Student: The target is a zinc-ribbon domain-containing protein from Geodermatophilaceae, possibly just one domain: MAQLTEEQKAQRAAARRRSSALAAEEDALRHERKRQEWDANGTRLTRDEIEAGVPCHGCGQPIIDGLGDWPPLMKLTEQETREYDAAQADFAARHKDCRGYRWSMSGSRALHCGYCCPPPPLSERQLERLGTLLRASRPDPAELRTWRLTLTCDHVIDVQQHKSHGQWTTNVRHCPTCDQTRRVVTAEAQP

The starting design is a 93-residue minibinder: MTKFEKLLAIIGVDPAGFEEEYRQEVSVEEAKEIYEVLIEAAKEEGNEAAYKFLKKSYENFLKKLTPKHKTAEVILEYEKSDDGVRISINLLN

Predicted starting complex, target first:
Amino acid sequence: MAQLTEEQKAQRAAARRRSSALAAEEDALRHERKRQEWDANGTRLTRDEIEAGVPCHGCGQPIIDGLGDWPPLMKLTEQETREYDAAQADFAARHKDCRGYRWSMSGSRALHCGYCCPPPPLSERQLERLGTLLRASRPDPAELRTWRLTLTCDHVIDVQQHKSHGQWTTNVRHCPTCDQTRRVVTAEAQP
Amino acid sequence: MTKFEKLLAIIGVDPAGFEEEYRQEVSVEEAKEIYEVLIEAAKEEGNEAAYKFLKKSYENFLKKLTPKHKTAEVILEYEKSDDGVRISINLLN
């Protein structure tokens, strides 16, 4: 059996990168469609609806159940561990095909997922404080390196990342030409 | 002015370039401070939904954190239907 040439090895590596990027893009597009469904169907709950006892539109579970918070996982008693494990199993059974993170309301043990059950928005106080922190945290342009990214649509964009990274670190970028989220196939640091 | 436009103005960026999302790289220490400030604000306001969401997100962030992680990406997503801004924070390699 002849060994692969350097060109053949490079070709196979490029094909694997593109295939992985396309699969990841499909996941991102499914998530975008879900967000659009939330908007179209009125699935997002307002604060007033939550306080009025409207159940989650995504899973039908109560948002507020009055059972109190789960204790920290490292401090659960043996009985609380069994209860927690049972709740996780019930959640998993109801959400076999879901891809979101988990969340619950304060004072509630009912579990929701970030794919079926839109989380609540930030308050104006949170936005003001967040904005102040992000302003202070904006990186100095001298600390950034430019990367040239080839996306799954074959368009190329230049983006910046903190120079402490030796390689490109994210898998998705908005393509301005397609006006759509795309996955990164390759990334090359620029001088 | 939308809540998103107000936020972008406070951050100090031109809102015209950011209709539906904004991303910013921050240090791990800055990401922790963001979680803590948002959680405290939710607690002060009695906003139980935001408090629980942020507490869970922070717990998961801390469980994933290793000494090799130096920075995180803050992602803000805007939803027109409720004039709502939602946050996620992802560790970067």

Where does it sit?

Tutor: Mainly along the target's helix from Glu124 to Ser137, which offers leucines flanked by arginines, and on the proline-rich loop before it. All structures and outcomes here are computed predictions, untested by experiment. Each trial modifies the template, the best design so far.

Student: What comes of Ile10Val, Lys56Gln, Glu77Leu and Leu92Phe?

Tutor: Predicted affinity is essentially unchanged, so the template stays. In the binder's first helix, the smaller Val10 still touches target Gly131 but loses Glu128 and Arg135. Leu77 gives up a salt bridge to target Arg35, while Phe92 settles against target His165 and Thr169. Gains and losses may cancel.

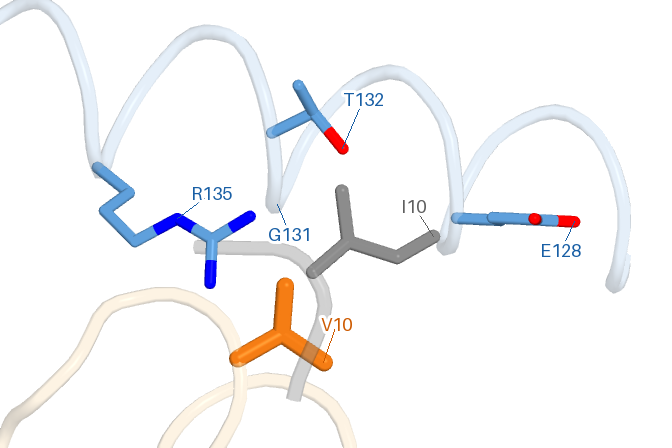
Ile10Val near target Glu128, Gly131 and Arg135, with the old side chain gray, the new orange and target residues blue. Throughout, dashed lines are the polar contacts of just the one model drawn; the discussion ignores those that don't recur across predictions.

Student: And Gln24Glu, Glu44Arg, Glu48Arg and Ser81Thr?

Tutor: Predicted affinity decreases sharply, with no reliable placement of the binder. In the template, Glu44 pairs with target Arg125 and Arg129, so reversing its charge could bring repulsion, though the other substitutions may contribute.

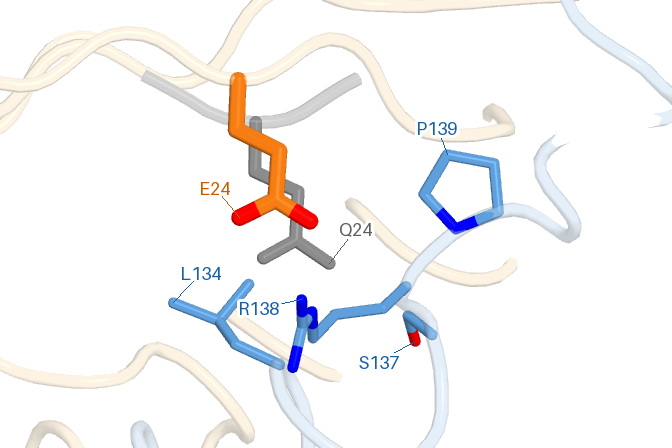
Gln24Glu overlaid on the template's pose, near target Leu134 and Arg138.

Student: What about Ile11Leu, Asn47Leu, Leu76Asn and Val85Phe?

Tutor: There is a large decrease in predicted affinity, and the pose becomes uncertain. Binder Ile11, Leu76 and Val85 originally cover target Leu134, Leu130 and Leu127, respectively. A polar asparagine or bulky phenylalanine may fit this nonpolar surface poorly.

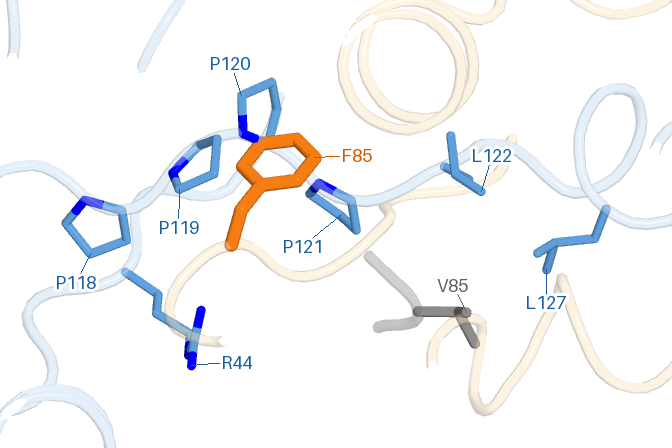
Val85Phe overlaid on the template's pose, near target Leu122 and Leu127.

Student: Gly12Tyr, Arg23Leu, Glu25Ser and Glu73Ala?

Tutor: Predicted affinity decreases greatly, leaving no dependable pose. Binder Glu25 originally hydrogen-bonds to target His162 and His165, and Glu73 pairs with target Arg173. Losing those side chains, or the flexibility of loop residue Gly12, may outweigh removing the binder's positive Arg23 from beside Arg173.

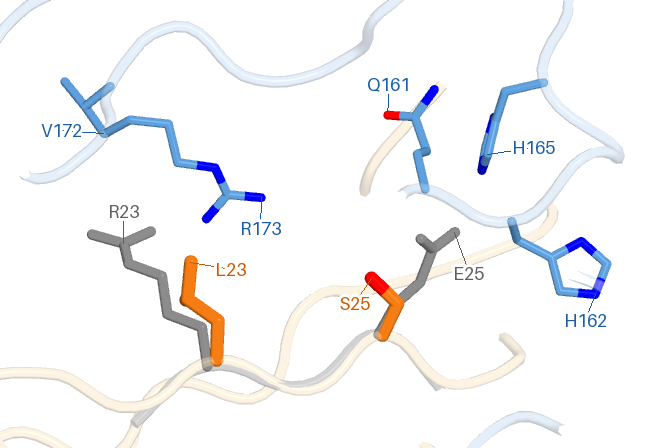
Glu25Ser and Arg23Leu overlaid on the template's pose, near target His162, His165 and Arg173.

Student: How do Gln24Tyr, Asn47Gln, Phe53Arg and Arg86Met fare?

Tutor: The decrease in predicted affinity is steep, and no convincing complex forms. The template's Phe53 rests on target Trp103 and Pro119, ring surfaces that probably favor an aromatic partner. Methionine also cannot reproduce the hydrogen bond from binder Arg86 to the Pro119 backbone.

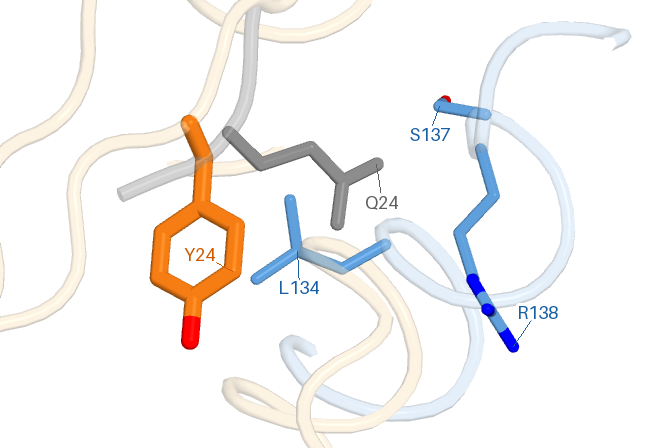
Gln24Tyr overlaid on the template's pose, near target Leu134 and Arg138.

Student: Suppose the substitutions are Asn47Leu and Lys56Asn.

Tutor: Predicted affinity decreases heavily, without a trustworthy pose. The original contacts hardly explain it: binder Asn47 leans on target Arg47, and Lys56 only grazes target Ser104. Asn47 links two helices and might help shape that turn.

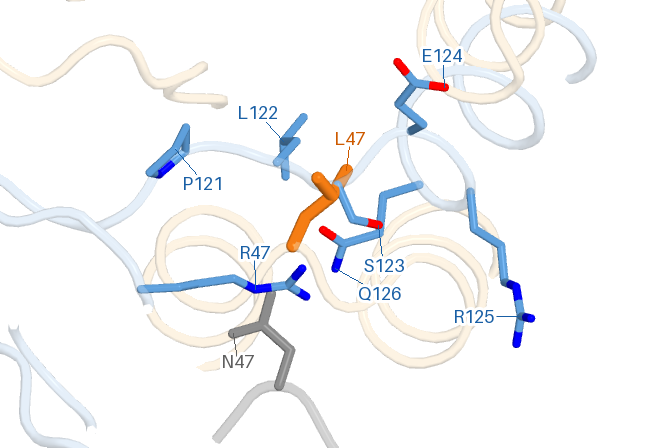
Asn47Leu overlaid on the template's pose, near target Arg47 and Gln126.

Student: What happens with Ala16Ser and Phe18Tyr?

Tutor: Predicted affinity increases, and this becomes the template. Both loop positions gain a hydroxyl, but neither holds a target contact before or after, so any effect is presumably indirect. Elsewhere, binder Lys56 gains a salt bridge to target Asp69 and contact with Met105, while Glu77 loses its pairing with target Arg35.

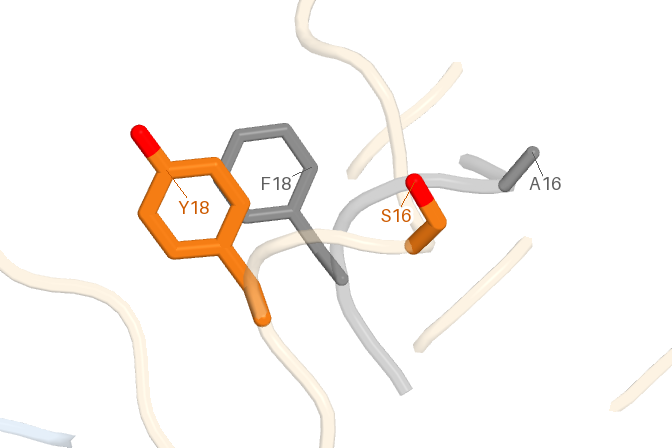
Ala16Ser and Phe18Tyr, with no target residue close enough to draw.

Student: Then Gln24Trp and Glu79Tyr?

Tutor: Predicted affinity holds about level, and the template is kept. On the binder's first strand, Trp24 trades a hydrogen bond with target Leu134 for one with Ser137 and reaches Pro139. Tyr79 gives up the salt bridge to target Arg44 and touches Asp97. The pose shifts, apparently exchanging contacts without net benefit.

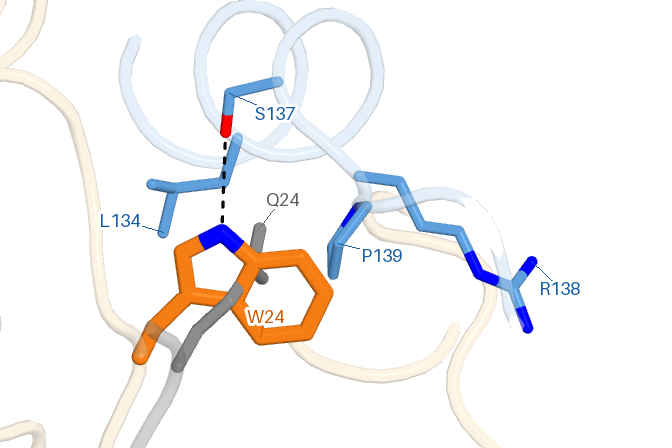
Gln24Trp near target Leu134, Ser137 and Pro139.

Student: What of Gly12Glu, Glu44Ala, Glu45His and Glu48Lys?

Tutor: Predicted affinity decreases. Binder Glu12 gains a salt bridge to target Arg135, but Ala44 and His45, in the second helix, surrender those to target Arg125 and Arg129. His45 does hydrogen-bond to Arg125, and Lys48 touches target Ser106, yet these seem poor compensation for the lost charge pairs.

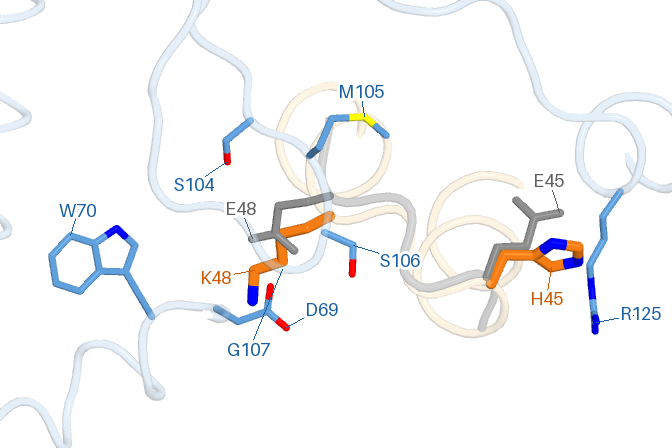
Glu45His and Glu48Lys near target Arg125 and Ser106, with the old binder overlaid on the new pose.

Student: And Gly12Gln with Asn47Glu?

Tutor: Predicted affinity decreases drastically, and the binder's position is unresolved. In the template, Gly12 hydrogen-bonds through its backbone to target Arg138. Glutamate kept that bond in the previous trial, so glycine is not essential for it. Binder Asn47 is another suspect, but the two effects cannot be separated.

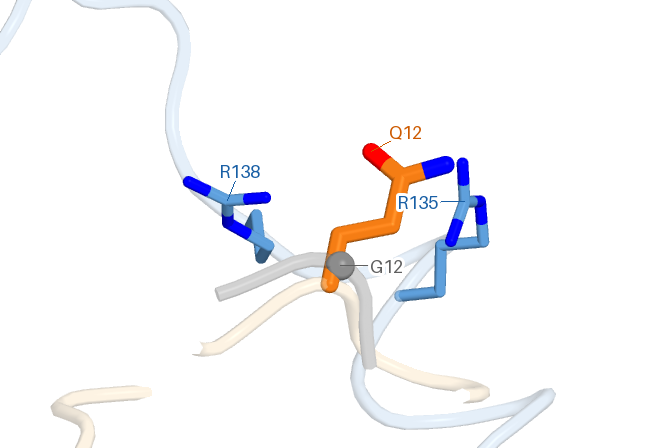
Gly12Gln overlaid on the template's pose, near target Arg135 and Arg138.

Student: What follows from Gly17Leu, Glu19Gly, Glu20Met and Glu79Asn?

Tutor: An increase in predicted affinity, making this the template. Gly19 removes a negative charge near target Asp179, plausibly easing repulsion. In the same binder loop, Leu17 now brushes target Arg173 and Pro176, and Met20 brushes Arg35 and Asp39. Asn79 stays against target Arg44 without the salt bridge. No single substitution can be credited.

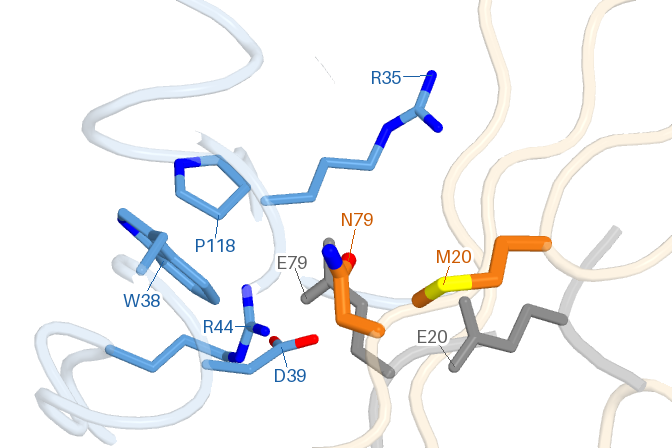
Glu79Asn and Glu20Met near target Arg35, Asp39 and Arg44.

Student: How about Lys3His, Tyr22Ser, Ile34Tyr and Asn47Gln?

Tutor: Predicted affinity decreases substantially, and the pose moves. The larger Tyr34 leaves target Leu130 for Leu134, His3 loses target Glu124, and Gln47 loses target Arg47. Binder residues 11 to 13 also detach from target Arg138, suggesting a poorer fit along the helix.

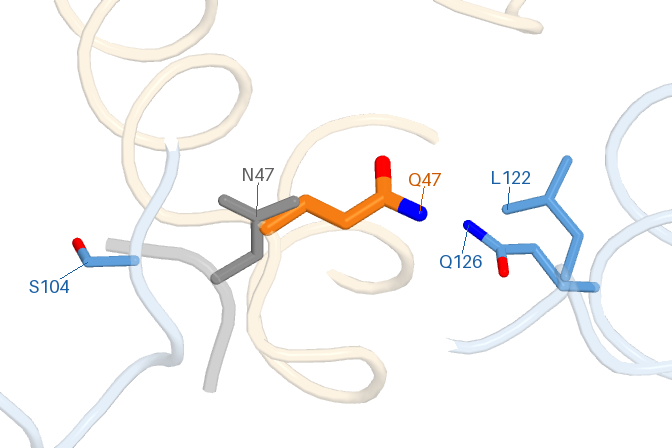
Asn47Gln near target Leu122 and Gln126, with the old binder overlaid on the new pose.

Student: Leu38Phe and Glu77Phe?

Tutor: Predicted affinity barely moves, so neither is carried forward. Phe38 keeps target Gln126 and adds Leu122 and Leu130. Phe77 exchanges a salt bridge with target Arg35, present in this template, for contact with Tyr101. Binder Glu44 meanwhile loses its pairing with target Arg129, perhaps offsetting the added packing.

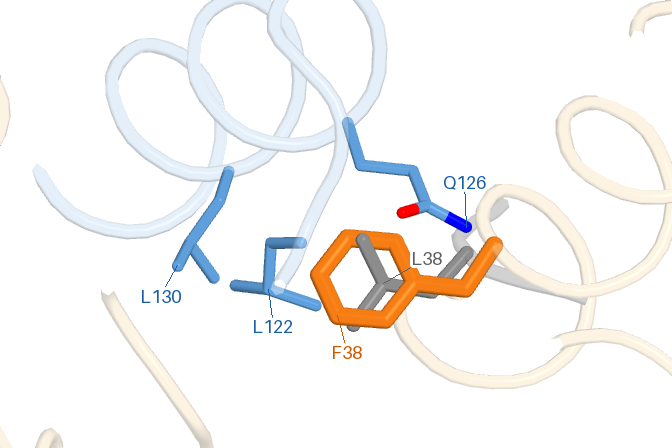
Leu38Phe near target Leu122, Gln126 and Leu130.

Student: What do Ala41Glu, Glu44Asp, Lys56Thr and Ser81Ile do?

Tutor: They bring a large decrease in predicted affinity. Binder Glu41 pairs with both target Arg125 and Arg129, but the shorter Asp44 pairs only with Arg125. Thr56 loses the salt bridge to target Asp69 and contact with Met105, and Ile81 loses the hydrogen bond to target Asp39. These losses may outweigh the new pairings.

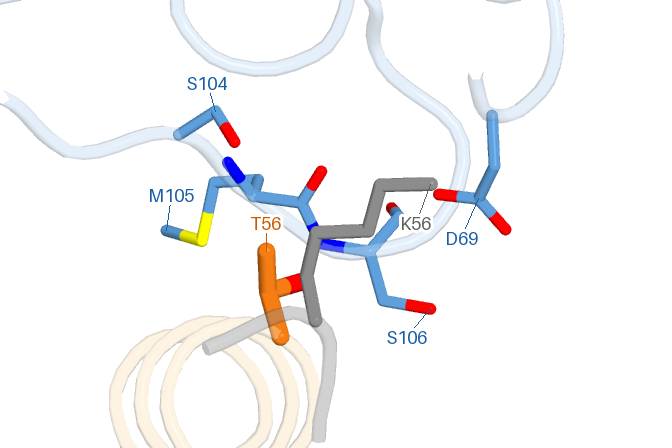
Lys56Thr near target Asp69, Met105 and Ser106.

Student: And Leu17Phe with Glu30Ile?

Tutor: Predicted affinity decreases steeply as the pose shifts. Phe17 loses the light contacts leucine made, and Ile30 touches target Ser137 but lacks glutamate's hydrogen bond. Binder Ile11 and Val13 leave target Arg138, so that end of the interface may loosen.

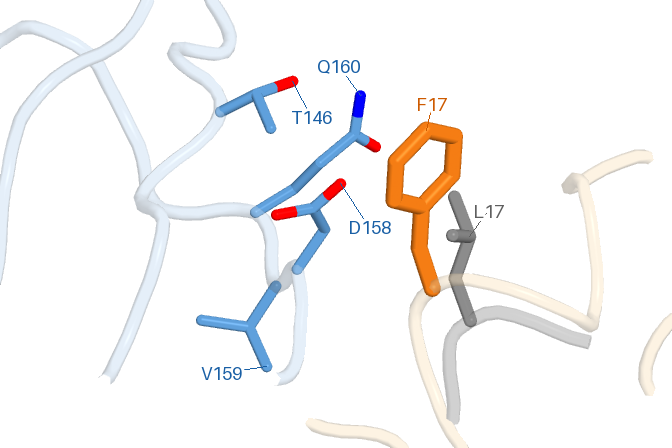
Leu17Phe near target Asp158, with the old binder overlaid on the new pose.

Student: Which design is best overall?

Tutor: The template carrying Ala16Ser, Gly17Leu, Phe18Tyr, Glu19Gly, Glu20Met and Glu79Asn. Its predicted affinity is far above the start's, and its interface is confidently modelled: MTKFEKLLAIIGVDPSLYGMEYRQEVSVEEAKEIYEVLIEAAKEEGNEAAYKFLKKSYENFLKKLTPKHKTAEVILEYNKSDDGVRISINLLN

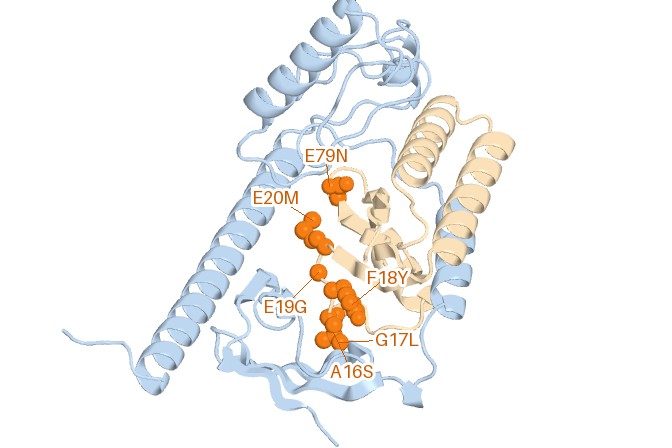
The final complex, with the target pale blue, the binder pale orange and side chains differing from the start as orange spheres.

Student: What does this target want from a binder?

Tutor: The predictions favor nonpolar binder residues at 7, 11, 34, 76, 85 and 87 over the target's leucines, and Phe53 against its Trp103 and prolines. Around that core, they favor Glu44 and Glu45 facing the target's Arg125 and Arg129, Lys56 reaching its Asp69, and hydrogen-bonding side chains at binder positions 30, 81 and 86. Both gains involve the binder's loop at 16 to 20, which ends up uncharged, while positions 24, 38 and 77 can accept aromatics without net gain.

They disfavor removing the acids at 44 and 45, putting polar groups into the core, and replacing binder Gly12 or Asn47, since every variant that does so scores lower in predicted affinity. Substitutions always come in groups here, so each single-position preference remains an inference.